Biochemist: Our target is a restriction endonuclease fold toxin 5 domain-containing protein from Morganellaceae, possibly just one domain of it.

Target: MDTNFDGWKPAQCLFLEAKAKYDQFFKDGEPNDFYKNIKLKGKRSGYDSMINQARRQNLVCETLDNIPKSHWHFLEPISYEYFLTAFSMFPNITVFNTKL

Starting nanobody, numbered sequentially: QVQLVESGGGLVQAGGSLRLSCAASGSIPSDAVGGWYRQAPGKERELVAAITDGGSTYYADSVKGRFTISRDNAKNTVYLQMNSLKPEDTAVYYCNFFYEERIGGIDIIINYWGKGTPVTVSS

Co-folded model of the target and the binder:
């Protein structure tokens, strides 16, 4: 699976993220306790790492006058639906459900 | 190629104990998370316990204080000590290792699953 196809306008899309097989971390549409609360490598939980990545990308876009954007592609539907909502506070992030 | 082999299941009376083992053959990243899931007939698979490479542990509420997960990194083996067993612990227990990998620009969770070891707790 390769999402590097050149359908994007490089000057407008600074970040391109693709996430596969993340639905396993959800129960009843919410992050399960492991994903949300267990810190990996002594740092952040998987959930907190995902949010931090989006926050940092949005901040970079903001420092560039909100011109560049970040596109996030989730392969599976539950993680897509969740992060579509969770990233709504990040105006430079657009979330897609990308089927392969 | 990685293969996971579970052992230690069987029939036990309520109140008894079992120790499950899961040995991985082949190359597993050192930062992989080891875990045990279980699935009772007609129910969905549920996470029972997990352990990170650094030794941090997670337990489902239904097993806290009764089950203990551990790992031996030199042997690529994860253990589940199950004490004070109850009939509701009856299930097929599956060993799992997972890790995140970036392949061709895609972040993907790689899972390895064992074939399962049945545990039956009689009343």

What does the site look like?

Structural biologist: The binder's CDR3 runs along a target strand at Ala18 to Ala20 and reaches helical Tyr22, Gln24 and Phe25. CDR1 and CDR2 meet the stretch from Asp33 to Lys41. All structures and binding outcomes here are computed predictions, not measurements.

Biochemist: Mutations are always the binder's, and their contact partners the target's. Each design builds on the running best and is compared with it. What about Thr57Leu with Phe98Ser?

Structural biologist: Thr57 grazes Ile38, and Phe98 rests against Phe25 and Phe34. Predicted binding is essentially unchanged, so neither is kept. Ser98 loses those contacts, while binder Ser56 gains a hydrogen bond to Lys39's backbone, perhaps compensating.

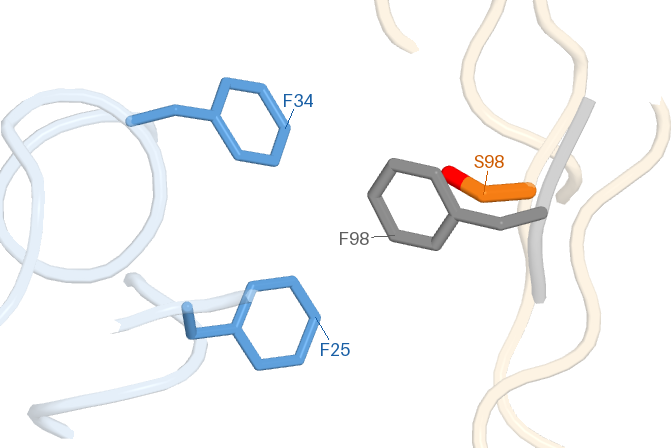
Phe98Ser beside Phe25 and Phe34, with the old side chain gray, the new orange and target residues blue. Only one of the repeated predictions is pictured each time, with dashes for its possible hydrogen bonds; a bond that most other predictions lack is treated as absent in the text.

Biochemist: And Ala50Val with Asp107Tyr?

Structural biologist: Ala50 touches Phe34. Asp107, in CDR3, makes backbone hydrogen bonds with Ala18 and Ala20 and a salt bridge with Lys19, though it lies near the like-charged Glu17. Predicted binding is far weaker. No reliable pose emerges; losing the salt bridge may contribute.

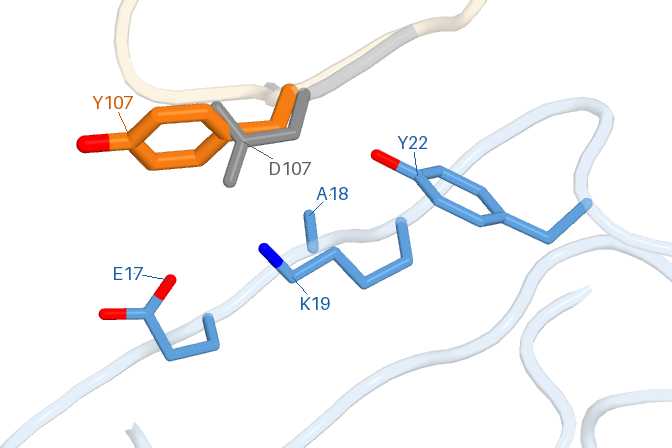
Asp107Tyr with Glu17, Ala18, Lys19 and Tyr22.

Biochemist: Tyr58Trp with Asp107Leu?

Structural biologist: Tyr58, in CDR2, lies against Asp33 and Phe34, and Asp107 pairs with Lys19. The combination is computed to be very unfavorable. Its placement is uncertain, and the lost charge is again a suspect.

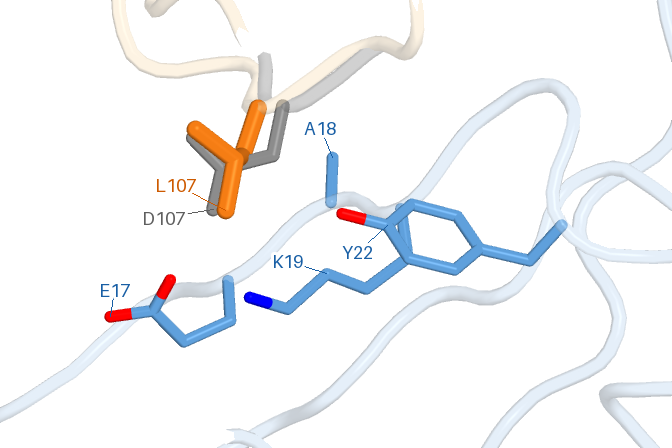
Asp107Leu with Glu17, Ala18, Lys19 and Tyr22.

Biochemist: How do Glu100Val and Asn111Ala fare?

Structural biologist: Within CDR3, Glu100 hydrogen-bonds to Tyr22 and Asn111 brushes Gln24. This design is far inferior by the score. Without a dependable pose, I can't separate the two effects.

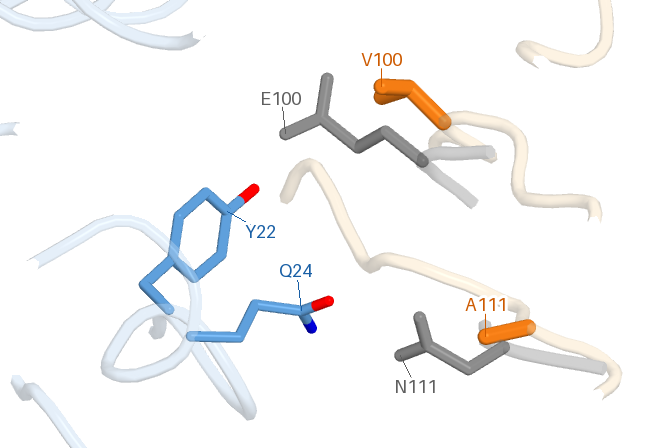
Glu100Val and Asn111Ala overlaid on the earlier pose, with Tyr22 and Gln24.

Biochemist: Ser56Asp with Ile109Pro?

Structural biologist: Ser56 has no lasting contact. Ile109 hydrogen-bonds through its backbone to Ala20 and contacts Lys21, Tyr22, Gln24 and Phe25. Predicted binding is improved, making this the running best. Asp56 forms a salt bridge with Lys43. Proline gives up the hydrogen bond but keeps the packing, and may stiffen CDR3. Elsewhere, binder Glu44 pairs with Lys27, and Leu47, Ala50 and Tyr58 settle against Ile38.

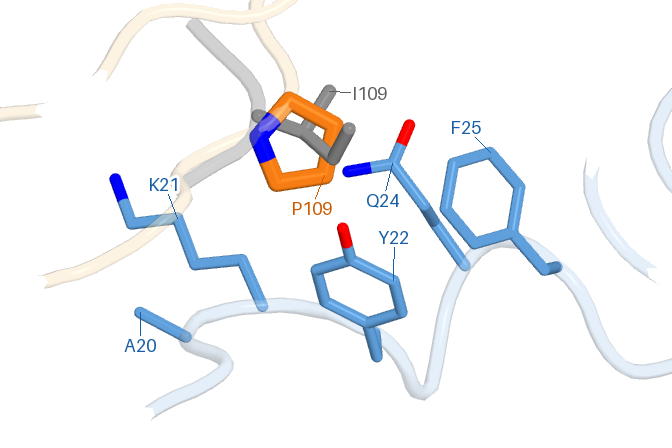
Ile109Pro with Ala20, Lys21, Tyr22, Gln24 and Phe25.

Biochemist: Ile106Phe with Pro109Ala?

Structural biologist: Ile106 sits on Ala18 and Ala20, and Pro109 spans Lys21 to Phe25. These mutations are predicted to diminish binding sharply. Phe106 reaches additional residues, including Leu75 and Leu100. Ala109 makes backbone hydrogen bonds but packs against Phe25 alone, so the lost ring may matter more than the added contacts.

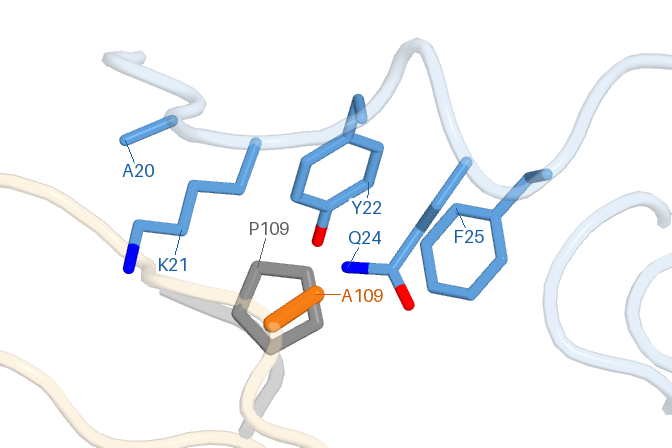
Pro109Ala with Ala20, Lys21, Tyr22, Gln24 and Phe25.

Biochemist: Asp31Asn with Thr52Val?

Structural biologist: Asp31, in CDR1, forms a salt bridge with Lys41, while Thr52 skims Lys39 and Leu40. Predicted binding is about the same, and the running best stands. Val52 remains peripheral and Asn31 loses the bridge, which therefore seems dispensable.

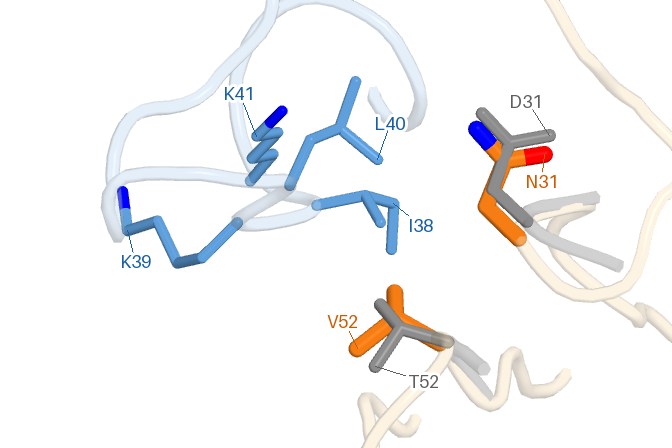
Thr52Val and Asp31Asn with Ile38, Lys39, Leu40 and Lys41.

Biochemist: What of Thr52Asn, Tyr58Leu and Glu100Gly?

Structural biologist: Thr52 is barely engaged, Tyr58 contacts Asn37 and Ile38, and Glu100 bonds to Tyr22. The trio is superior by the score and becomes the running best. Asn52 hydrogen-bonds to Lys39's backbone, and Leu58 adds Asp33; either could help. Gly100 has no stable contact, so the Tyr22 bond appears inessential.

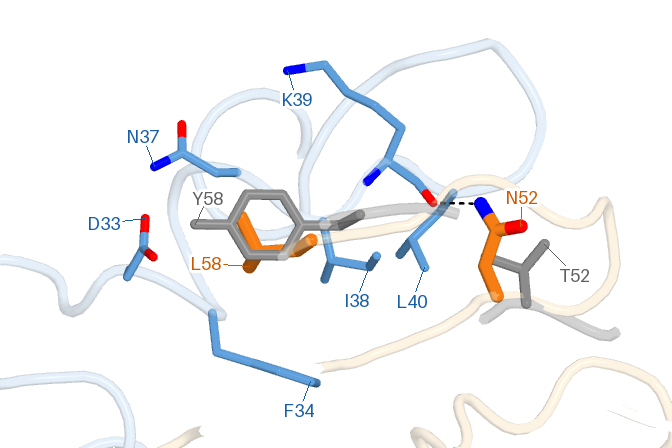
Tyr58Leu and Thr52Asn with Asp33, Phe34 and Asn37 to Leu40.

Biochemist: Asn52Thr, Leu58Tyr and Ile108Pro?

Structural biologist: Asn52 holds Lys39's backbone, Leu58 covers Asp33, Asn37 and Ile38, and Ile108 lightly touches Ala20 and Lys21. Predicted binding is greatly reduced, with no trustworthy pose. The reversions may cost something, and consecutive prolines could distort CDR3 beside the target strand.

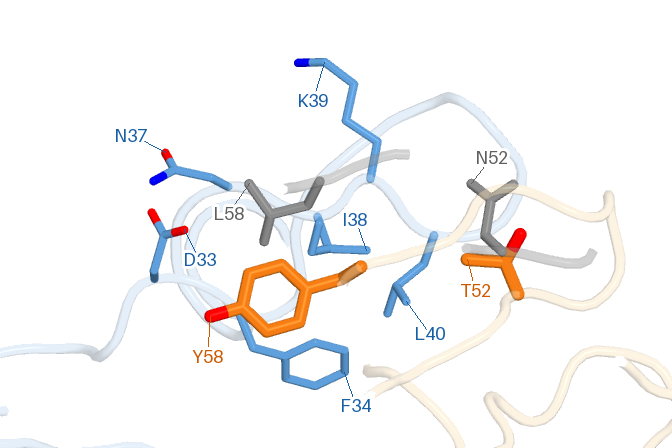
Leu58Tyr and Asn52Thr with Asp33, Phe34 and Asn37 to Leu40.

Biochemist: Leu58Trp with Phe98Ile?

Structural biologist: Leu58 lies on Asp33, Asn37 and Ile38, and Phe98 on Phe25 and Phe34. The pair is predicted to boost binding and is carried forward. Both keep their partners, and framework Leu47 gains Asp33 and Ile38. Tryptophan's broad ring may cover the helix better. Its earlier poor showing came alongside Asp107Leu.

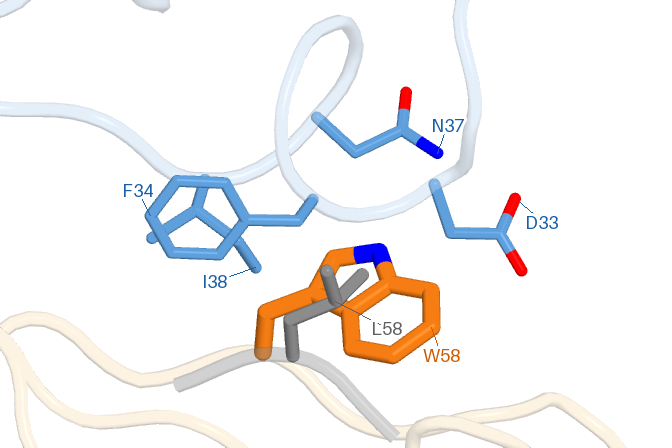
Leu58Trp with Asp33, Phe34, Asn37 and Ile38.

Biochemist: Gly105Arg, Ile108Val and Pro109Leu?

Structural biologist: Gly105 grazes Ala18, Ile108 contacts Ala20 and Lys21, and Pro109 occupies the patch around Tyr22. Predicted binding is much weaker. Arg105 hardly engages, Val108 keeps its partners, and Leu109 even adds backbone hydrogen bonds. The contacts don't explain the drop; loop flexibility might.

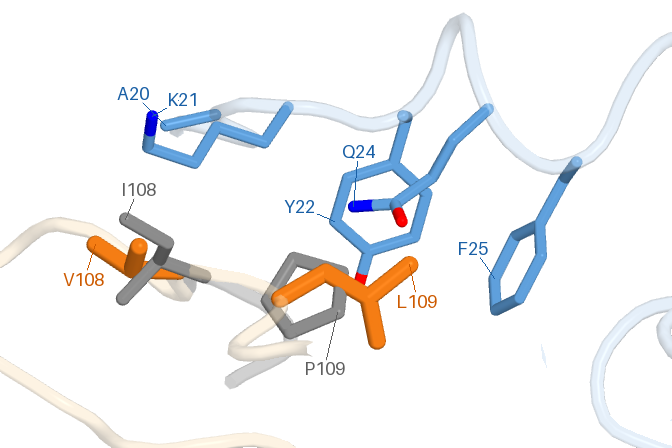
Pro109Leu and Ile108Val with Ala20, Lys21, Tyr22, Gln24 and Phe25.

Biochemist: Trp58Tyr, Ile98Phe and Pro109Ile?

Structural biologist: Trp58 meets the Asp33 helix, Ile98 both phenylalanines, and Pro109 the Tyr22 patch. Restoring these starting residues is computed to be highly unfavorable. No convincing pose results, suggesting that their fit depends on the surrounding mutations.

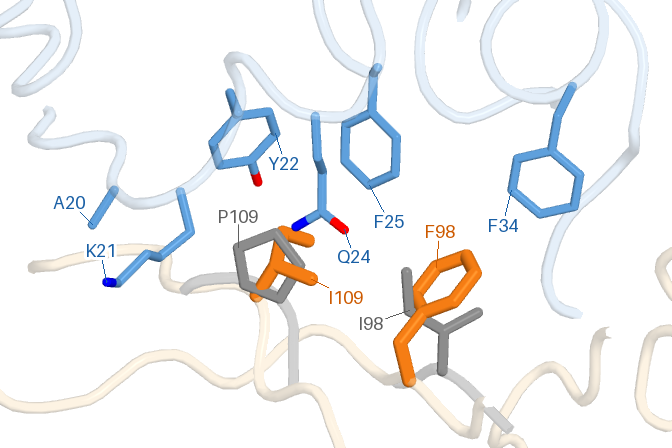
Pro109Ile and Ile98Phe with Ala20 to Tyr22, Gln24, Phe25 and Phe34.

Biochemist: Ile98Phe, Asp107Leu and Pro109Val?

Structural biologist: Ile98 touches Phe25 and Phe34, Asp107 Lys19, and Pro109 the Tyr22 patch. By the score, the design is far inferior. It has no settled pose, perhaps because CDR3 loses both charge and rigidity.

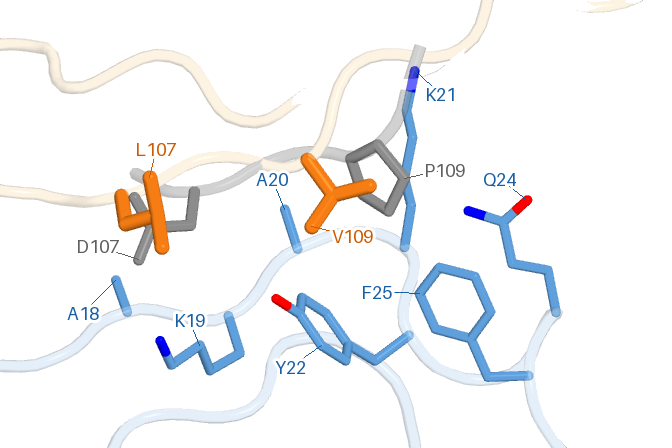
Pro109Val and Asp107Leu with Ala18 to Tyr22, Gln24 and Phe25.

Biochemist: Ile106Glu with Asp107Leu?

Structural biologist: Both original residues contact the strand at Ala18 and Ala20. Predicted binding is sharply reduced. Glu106 retains only Ala18, and Leu107 merely brushes Tyr22, without the backbone bonds or salt bridge. An acid one position earlier apparently cannot stand in for Asp107.

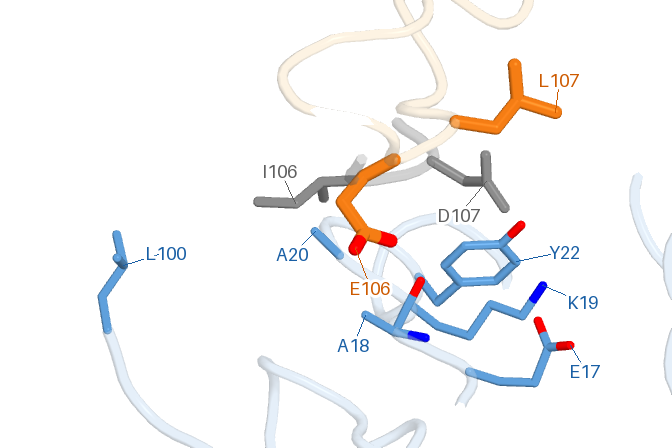
Ile106Glu and Asp107Leu with Glu17 to Ala20, Tyr22 and Leu100.

Biochemist: Trp58Tyr with Ile108Ala?

Structural biologist: Trp58 covers Asp33, Asn37 and Ile38, and Ile108 contacts Ala20 and Lys21. Together they are predicted to diminish binding greatly. Tyr58 keeps its partners and adds a hydrogen bond to Asp33, while Ala108 loses Lys21. Both side chains shrink, probably burying less surface.

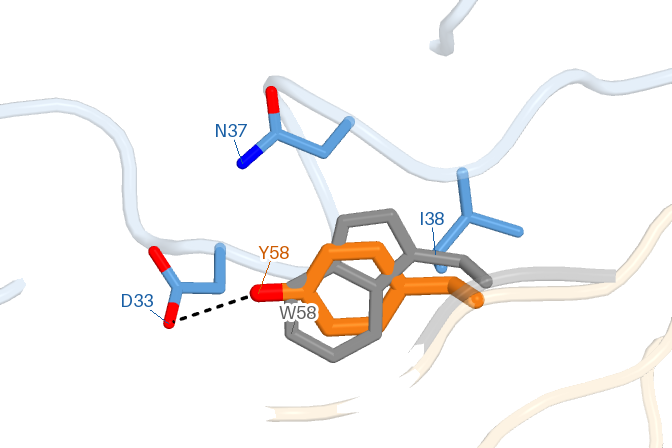
Trp58Tyr with Asp33, Asn37 and Ile38.

Biochemist: Ala50Met with Asp107Asn?

Structural biologist: Ala50 touches Ile38, and Asp107 bridges to Lys19. Predicted binding is far weaker. Asn107 preserves the backbone bonds but not the salt bridge, which points to the charge. However, Met50 reaches Phe34 while binder Leu47 loses Ile38, so crowding could also contribute.

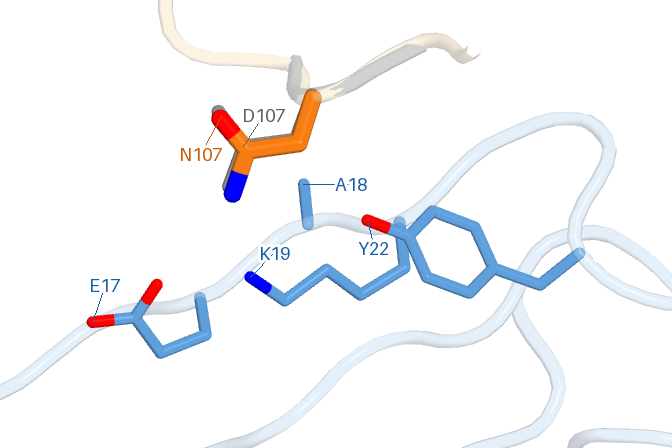
Asp107Asn with Glu17, Ala18, Lys19 and Tyr22.

Biochemist: Asp53Trp with Asp107Tyr?

Structural biologist: Asp53, in CDR2, scarcely reaches Lys41, and Asp107 pairs with Lys19. The design is inferior by the score. Trp53 leans on Lys41, and Tyr107 keeps the backbone bonds and adds Tyr22. But the salt bridge is gone, and binder Arg102 sits near Lys19, where repulsion is plausible.

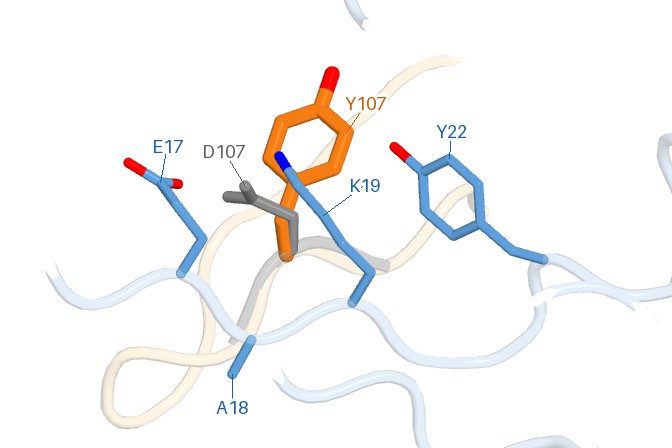
Asp107Tyr with Glu17, Ala18, Lys19 and Tyr22.

Biochemist: Asn52Ser with Pro109Val?

Structural biologist: Asn52 bonds to Lys39's backbone, and Pro109 contacts Lys21, Tyr22, Gln24 and Phe25. Predicted binding is reduced. Ser52, perhaps too short, loses its bond. Val109 keeps the packing and regains the Ala20 hydrogen bond, though binder Ile106 slips off Ala20.

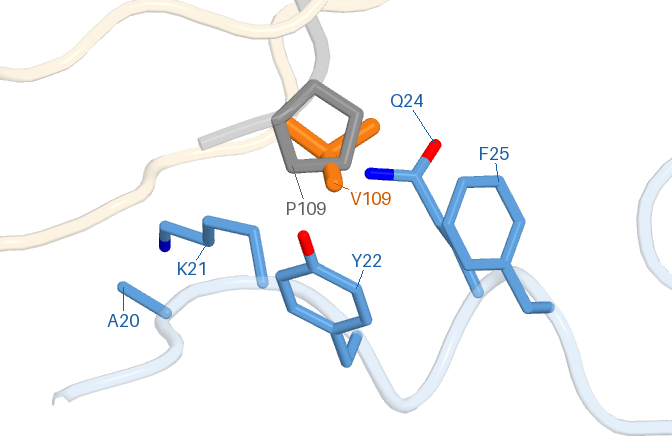
Pro109Val with Ala20, Lys21, Tyr22, Gln24 and Phe25.

Biochemist: Which design is best overall?

Structural biologist: The one carrying Thr52Asn, Ser56Asp, Tyr58Trp, Phe98Ile, Glu100Gly and Ile109Pro. Its predicted binding is far stronger than the starting nanobody's, and its modelled interface is confident.

Final design: QVQLVESGGGLVQAGGSLRLSCAASGSIPSDAVGGWYRQAPGKERELVAAINDGGDTWYADSVKGRFTISRDNAKNTVYLQMNSLKPEDTAVYYCNFIYGERIGGIDIPINYWGKGTPVTVSS

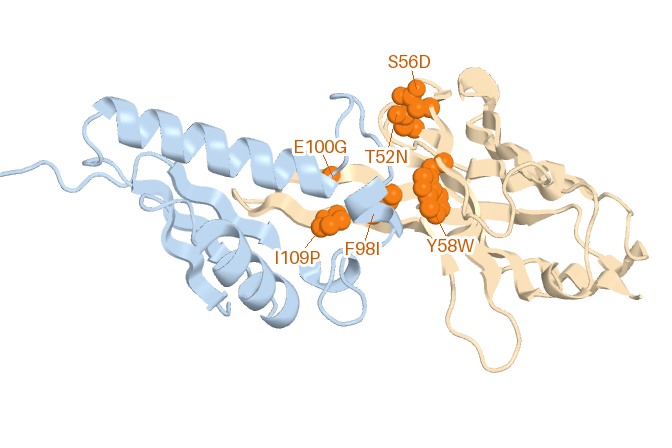
The final complex, target pale blue and binder pale orange, with side chains that differ from the start as orange spheres.

Biochemist: So what does this target want from a binder?

Structural biologist: Mutations came in groups, so individual credit is inferred. Along the target's strand, the predictions favor an acidic Asp107 facing Lys19, flanked by hydrophobic Ile106 and Ile108, with Pro109 against Tyr22 and Phe25. They favor nonpolar Val33, Leu47, Ala50 and Ile98 around the target's Phe25, Phe34 and Ile38, a broad Trp58 on the Asp33 helix, and Asn52 reaching Lys39's backbone.

They argue against removing the charge at binder position 107, replacing Pro109, shrinking Ile108 or enlarging Ala50, since every design that did so fared worse. Extra hydrogen bonds or contacts alone do not ensure stronger predicted binding.